A protein surface that mixes hydrophobic side chains, charged groups and exposed backbone poses an awkward chemical problem: a binder has to displace water from it while compensating the polar groups it covers. The site considered here, on a kinase/pyrophosphorylase from Eubacteriales, was such a surface, built from loops and neighboring helices. All structures and binding outcomes described below came from a computational model, and none was measured.

The target sequence, which may represent one domain of the protein, was: MDVNKSFAYAIENDDGKTFDNISSADVIILGPSRSGKTPLCYYLASLGLNAINIPLVPEVDQFDMIKDLDRSKMIGLIQDEEYLSKIRRERDKDLGITGVSKYSSLERVFFENEYAREMYSKLGILVISMYGKSIEEVSNSIVRYLQN

The starting design, a minibinder of 74 residues, was: SDDKIALLLDNLASFAERIFASGGQPLLIEIFEHNFRVLENGIAASGKDFSKEYRAMKKIYDEVMAVKRRVEAQ

This is the structural model for those sequences.
């Protein structure tokens, strides 16, 4: 699948769900695959917050599509590269893929993190990590930050 | 807003404590550096005087940078 089409598809599926939700979104979580976005969004939802996640895909110039969203609701996730590579390898094994795929390679993970850091810098948004913290701790910090 | 600046300051102080307690865990330092820039931009955009708070946090920032240099020197 074309990476540009993958990004457009993810936006359209979220837009199909999130056009209604973007105007009512309480928090927008950005990050690379396996950075912790999904479980964080679920926990925030359990607290009554409309949480939307946006996957960052380095092959797609996403800034023009993202820059006009409400930045005051945005949180950037970043994760340690070795940890992220390990988690992706474990996912690959669960899918029957042996060895190190491009998806799980350190080279790919470093590339995705660099793209994420550049995106967050351009947007000027708060960056957090799940590293060394529970989902509850991170979620509570986000709630306090976004409520004022 | 003023509330966001206060929360950014609390967030930075919390990360600094974790950095010092861990002896300079690199991911925490990276996040601290980035979020310090978010604080600076937030203060500039507020149009209000946060000079006292900024100077206090800048001292902590300098301590974090000293830890970073120590870790990098091994």
């Amino acid at each position: 699948m074309d990476v540009n089409k993958s990004f457009a598809y993810a936006i359209e599926n979220d837009d199909g769900k999130t056009f209604d939700n973007i105007s009512s979104a309480d928090v927008i979580i950005l990050g690379p695959s396996r950075s912790g976005k999904t479980p964080l969004c679920y926990y925030l939802a359990s607290l009554g917050l409309n949480a939307i996640n946006i996957p960052l895909v380095p092959e797609v110039d996403q800034f023009d599509m993202i820059k006009d969203l409400d930045r005051s609701k945005m949180i950037g996730l970043i994760q340690d590269e070795e940890y992220l590579s390990k988690i992706r390898r474990e996912r690959d094994k669960d899918l029957g893929i042996t060895g190190v795929s491009k998806y799980s390679s350190l080279e790919r993970v470093f590339f995705e993190n660099e793209y994420a850091r550049e995106m967050y810098s351009k947007l000027g948004i708060l960056v957090i990590s799940m590293y060394g913290k529970s989902i509850e701790e991170v979620s509570n910090s986000i709630v306090r930050y976004l409520q004022n | 807003s003023d509330d966001k600046i206060a929360l950014l300051l609390d967030n930075l102080a919390s990360f600094a404590e974790r950095i010092f307690a861990s002896g300079g865990q690199p991911l925490l330092i990276e996040i601290f550096e980035h979020n310090f820039r978010v604080l600076e931009n937030g203060i500039a955009a507020s149009g209000k005087d946060f000079s006292k708070e900024y100077r206090a946090m800048k001292k902590i920032y300098d301590e974090v940078m000293a830890v970073k240099r120590r870790v990098e020197a091994q």

Each trial made one substitution in the binder and was compared with the working design, meaning the best variant up to that point. A substitution was carried forward only if it improved the ranking.

Trial 1, p.Lys4Val in the binder's first helix, ranked worse. Lys4 had only grazed target Ser72, Tyr145 and Asn148, yet with valine the model could not place the binder confidently. Valine is short, uncharged and branched close to the backbone, so it may have lacked reach or suited the helix poorly. The faint original contacts did not settle the matter.

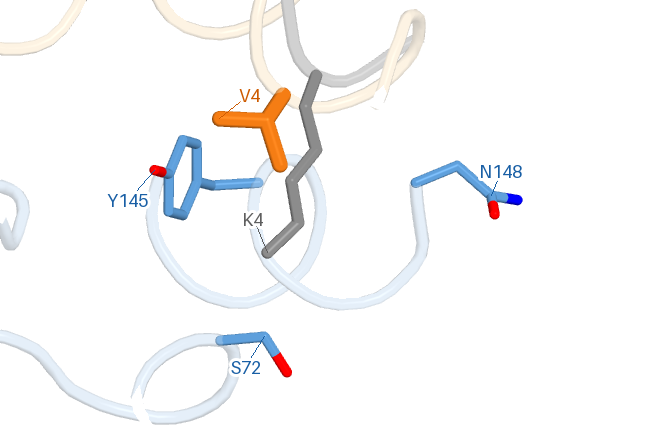
Binder p.Lys4Val overlaid on the earlier pose near target Ser72, Tyr145 and Asn148, with the old side chain gray, the new one orange and target residues blue. Each close-up shows one of several predicted models, with close polar atoms joined by dashes; a bond that most other predictions lack is treated as absent in the text.

In trial 2, p.Asp3His was predicted to be neutral and was not kept. Histidine rested against target Asn148 as aspartate had, suggesting that this contact near the start of the first helix did not require a negative charge. Elsewhere, binder Arg18, Gln25 and Ile31 lost their packing against target Lys133, Tyr131 and Ser129, respectively, with little effect on the ranking.

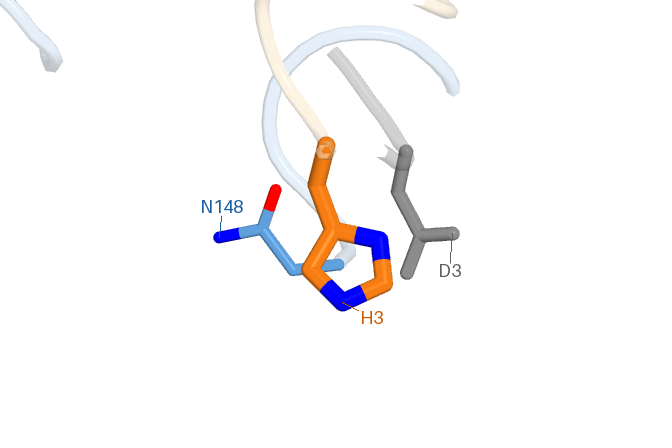
Binder p.Asp3His beside target Asn148.

Trial 3 introduced p.Leu8Ala, which gave a poorer predicted binder. Leu8, on the first helix, had lain against target Tyr145, whereas the alanine variant had no reliable bound arrangement. Alanine generally suits a helix well, so the likelier cost was the loss of hydrophobic surface able to reach the tyrosine.

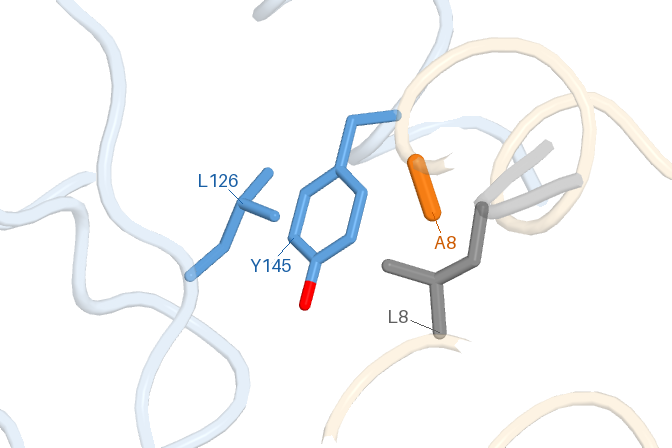
Binder p.Leu8Ala with target Leu126 and Tyr145.

The calculation disfavored p.Arg18Lys in trial 4. From the first helix, Arg18 had hydrogen-bonded to the backbone of target Tyr131 and packed against target Lys133, despite their like charges. With lysine, the binder's placement became uncertain. Since the positive charge was preserved, the result pointed to arginine's longer reach and flat, hydrogen-donating guanidinium group as the useful features.

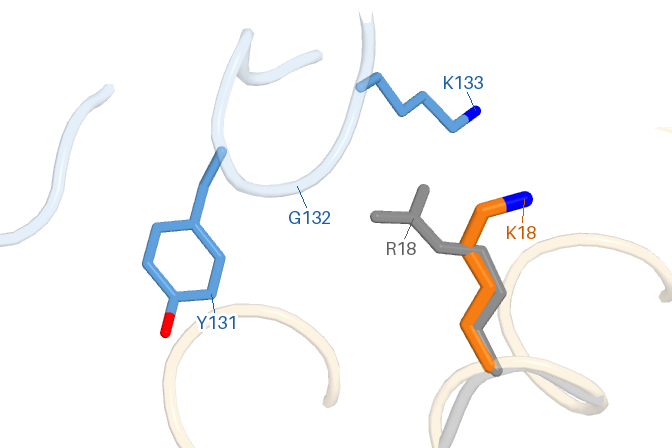
Binder p.Arg18Lys superimposed on the earlier pose, with target Tyr131, Gly132 and Lys133.

Trial 5, p.Val38Leu in the second helix, made the design less likely to bind, by the model. Val38 had made only glancing contact with target Gly124, Ile125, Leu126 and Tyr145, and the leucine variant yielded no trustworthy complex. A light contact does not always mean there is room to fill; the longer side chain may have crowded the target loop.

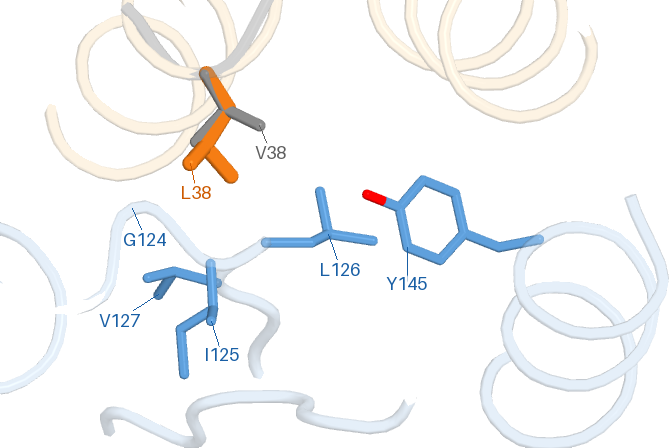
Binder p.Val38Leu laid over the earlier pose, with target Gly124, Ile125, Leu126, Val127 and Tyr145.

With p.Asn35Phe, trial 6 ranked worse. Asn35, in the second helix, had packed against target Leu126 and hydrogen-bonded to the backbone of target Val127. The model found no convincing placement for the variant. Although those target residues are hydrophobic, their backbone is polar, and a bulky ring that cannot replace the amide's hydrogen bond was probably a poor partner for it.

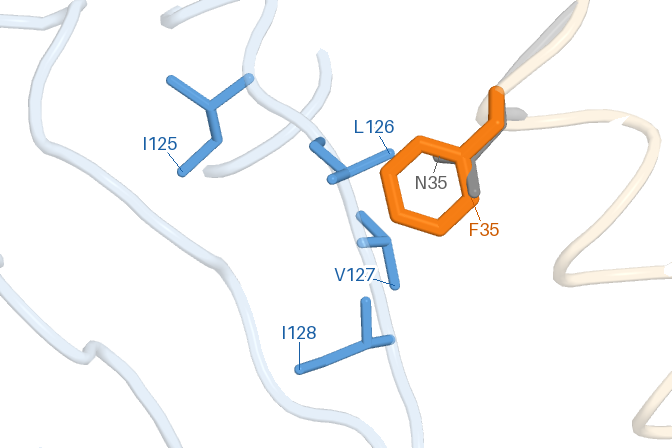
Binder p.Asn35Phe on the earlier pose, alongside target Ile125, Leu126, Val127 and Ile128.

In trial 7, p.Lys4Gln was predicted to be deleterious. The lysine's marginal contacts with target Ser72, Tyr145 and Asn148 gave way to a complex the model could not define with confidence. Glutamine is flexible and comfortable in helices, so valine's branching could not be the shared explanation. Both replacements had, however, shortened the side chain and removed its positive charge.

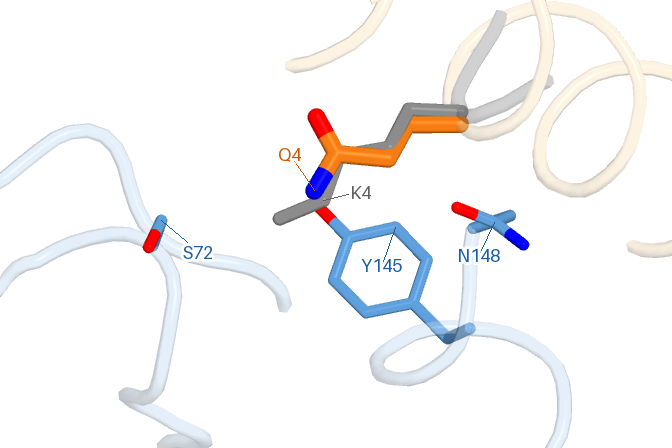
Binder p.Lys4Gln overlaid on the earlier pose near target Ser72, Tyr145 and Asn148.

Trial 8 introduced p.Asn11Phe and produced a far better predicted binder, which became the working design. Asn11, in the first helix, had scarcely reached target Leu126, while phenylalanine packed against both Leu126 and Ile128 of the target. The ring probably covered hydrophobic surface that the small polar amide had left exposed. The same exchange had been disfavored at binder position 35, where asparagine had a backbone hydrogen bond to lose.

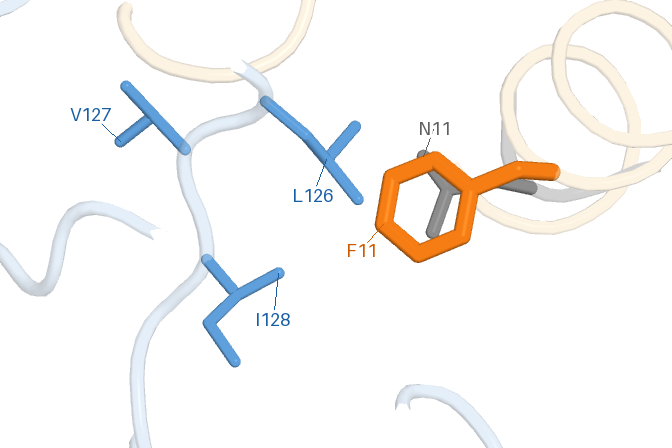
Binder p.Asn11Phe with target Leu126, Val127 and Ile128.

Trial 9, p.Phe11Arg, ranked far worse than this new working design. It removed the ring that lay on target Leu126 and Ile128, and no dependable pose remained. Arginine is also large, so size alone seemed insufficient. Together with the asparagine result, this suggested that the patch called for a nonpolar partner, and Phe11 stayed.

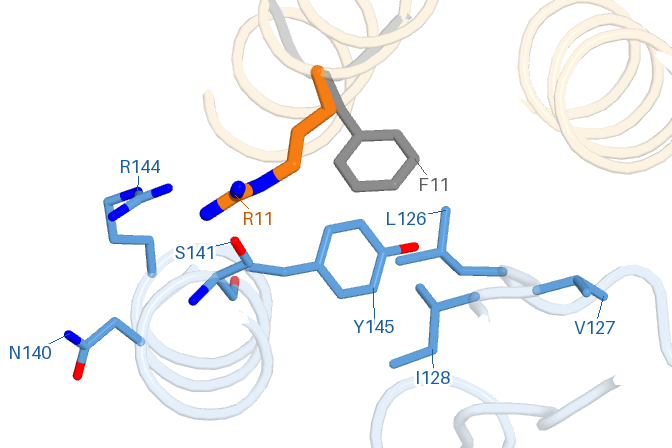
Binder p.Phe11Arg superimposed on the earlier pose, with target residues including Leu126, Ile128, Arg144 and Tyr145.

In trial 10, p.Leu27Ala was strongly disfavored by the calculation. Leu27, in the second helix, had touched target Tyr131 in the starting design but lay against target Gln79 in the working design. Trimming it to a methyl group left the binding arrangement unresolved. Even polar residues offer surface for close packing, and leucine's bulk may have helped seat this end of the helix.

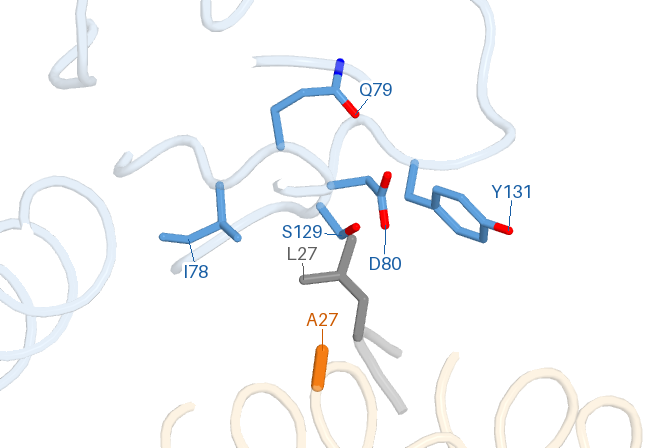
Binder p.Leu27Ala among target Ile78, Gln79, Asp80, Ser129 and Tyr131.

The p.Phe50Tyr substitution of trial 11 left the ranking about the same and was not adopted. Position 50 lay in a binder loop, where neither residue made a persistent contact with the target. Adding a hydroxyl group to a ring away from the interface presumably changed little that the target could sense.

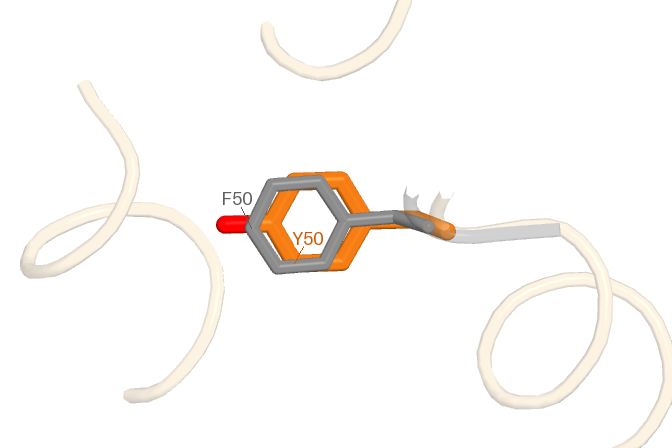
Binder p.Phe50Tyr, with no target residue near enough to be drawn.

Trial 12, p.Phe15Glu, made the design far more likely to bind, by the model, and was carried forward alongside Phe11. Phe15, in the first helix, had found no lasting partner on the target, whereas glutamate formed a salt bridge with target Lys133. That pairing of opposite charges was the likely source of the gain. The carboxylate may also have eased the repulsion between this lysine and binder Arg18, roughly one helical turn further along.

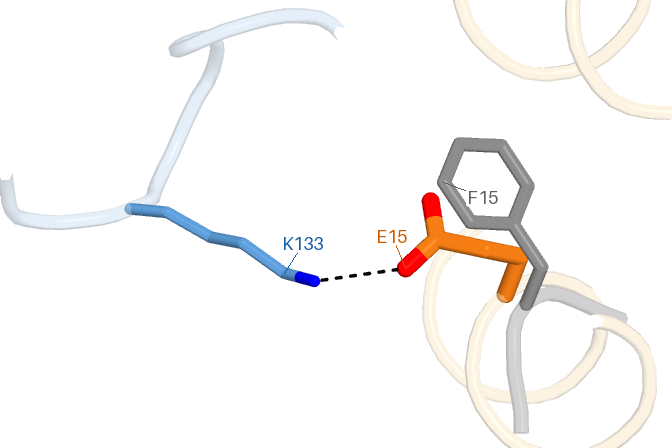
Binder p.Phe15Glu beside target Lys133.

In trial 13, p.Lys4Arg was predicted to be neutral, so lysine was retained. In the working design, Lys4 by now hydrogen-bonded to the backbone of target Ser72 and packed against target Tyr145. Arginine preserved those interactions and also bonded to the tyrosine's backbone. Either long, positive side chain appeared adequate, and the added hydrogen bond brought no evident advantage.

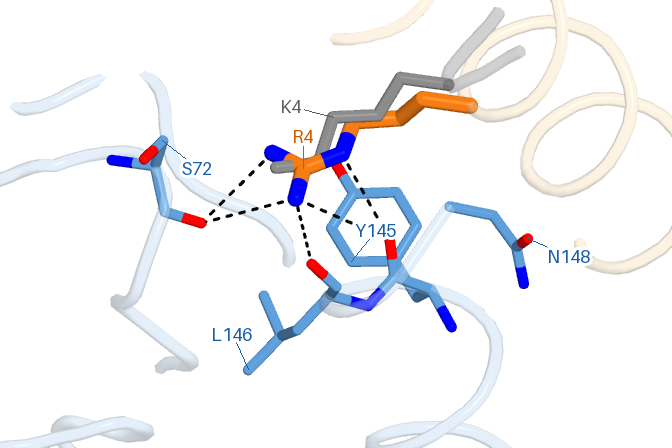
Binder p.Lys4Arg with target Ser72, Tyr145, Leu146 and Asn148.

Trial 14, p.Ile31Met, ranked about level with the working design and was set aside. From the second helix, isoleucine had contacted target Ile78, Val127 and Ser129; methionine exchanged Val127 for Ile128 in that set. Binder Leu27 also gained packing against target Ile78, as did binder Asn35 against target Val127. The region seemed able to accommodate either hydrophobic shape by redistributing its contacts.

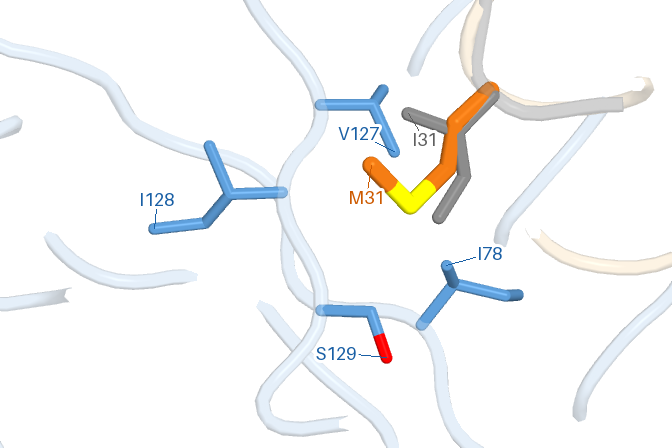
Binder p.Ile31Met among target Ile78, Val127, Ile128 and Ser129.

With p.Lys4Gly, trial 15 gave a poorer predicted binder. The hydrogen bond to target Ser72 and the packing against target Tyr145 disappeared, leaving only a slight brush with target Asn148. Glycine may also have loosened the helix, but the simplest reading of all the variants at this position was a preference for length combined with positive charge.

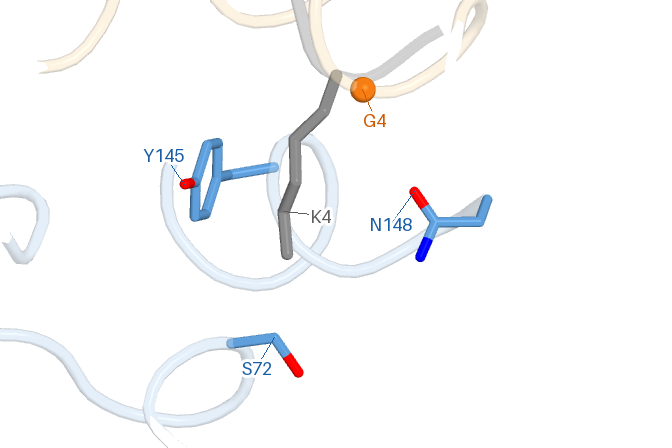
Binder p.Lys4Gly near target Ser72, Tyr145 and Asn148.

In trial 16, p.Glu15Arg was predicted to be strongly deleterious. The salt bridge to target Lys133 was replaced by a close approach of like charges. The effects spread: binder Gln25 and Leu28 lost their packing against target Tyr131, and binder Leu27 shifted from target Gln79 to that tyrosine. With glutamate ranking far above both phenylalanine and arginine, charge complementarity was the most plausible explanation.

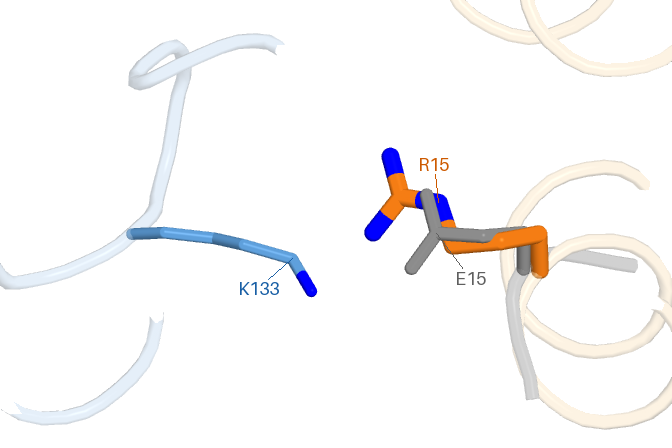
Binder p.Glu15Arg beside target Lys133.

Trial 17, p.Leu7Phe, was favored by the calculation and was kept. In the working design, Leu7 of the first helix had packed against target Asn148; phenylalanine instead lay against Ser141, Arg144 and Tyr145 on a target helix. Binder Asp10 gained a salt bridge with target Arg144, while binder Asn35 lost its packing against target Leu126. The broad ring probably fitted the helical surface better, though its direct contribution could not be separated from that of the new salt bridge.

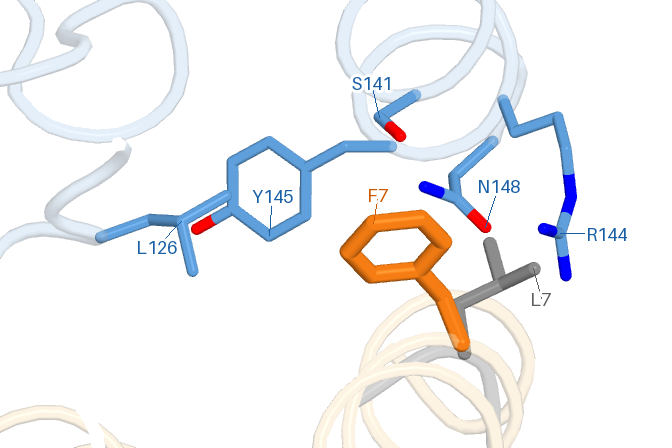
Binder p.Leu7Phe with target Leu126, Ser141, Arg144, Tyr145 and Asn148.

The best design overall combined p.Leu7Phe, p.Asn11Phe and p.Phe15Glu. It ranked far better than the start, and its interface was predicted with confidence.

Its sequence was: SDDKIAFLLDFLASEAERIFASGGQPLLIEIFEHNFRVLENGIAASGKDFSKEYRAMKKIYDEVMAVKRRVEAQ

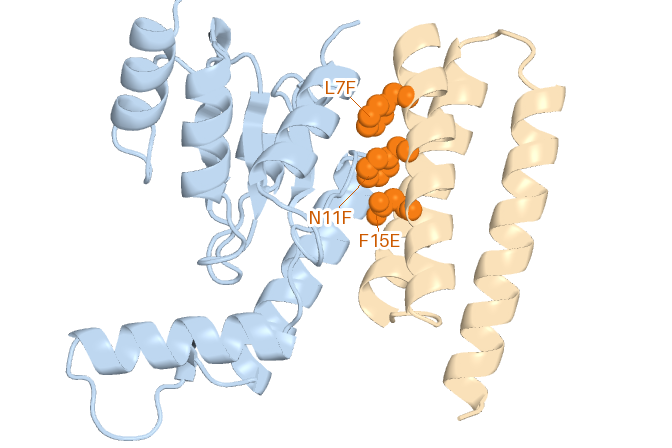
The whole final complex, with the target pale blue, the binder pale orange and the side chains introduced by p.Leu7Phe, p.Asn11Phe and p.Phe15Glu as orange spheres.

On the binder's first helix, the predictions favored aromatic packing flanked by well-matched polar groups. The largest gains came from phenylalanine at position 11, over target Leu126 and Ile128, and glutamate at position 15, opposite target Lys133. Phenylalanine at position 7 added a smaller gain along the target helix, and leucine was preferred to alanine at position 8. Position 4 was best served by lysine or arginine reaching the backbone of target Ser72, while position 18 favored arginine over lysine at the backbone of target Tyr131.

On the second helix, the predictions favored keeping leucine's bulk at position 27, asparagine's hydrogen bond to the target backbone at position 35 and the compact valine at position 38, with either isoleucine or methionine at position 31. Binder Glu30 paired with target Arg117, and binder His34 contacted target Tyr120, Val127 and the backbone of Ile125, but neither position was varied, so their importance remained untested.

The changes to avoid, by the model, were positive charge facing the target's Lys133 or its Leu126 and Ile128 patch, shortened side chains at binder positions 4, 8 and 27, and added bulk at positions 35 and 38. Overall, the calculation favored a binder that covered the target's hydrophobic side chains while still supplying partners for its exposed backbone and positive charges.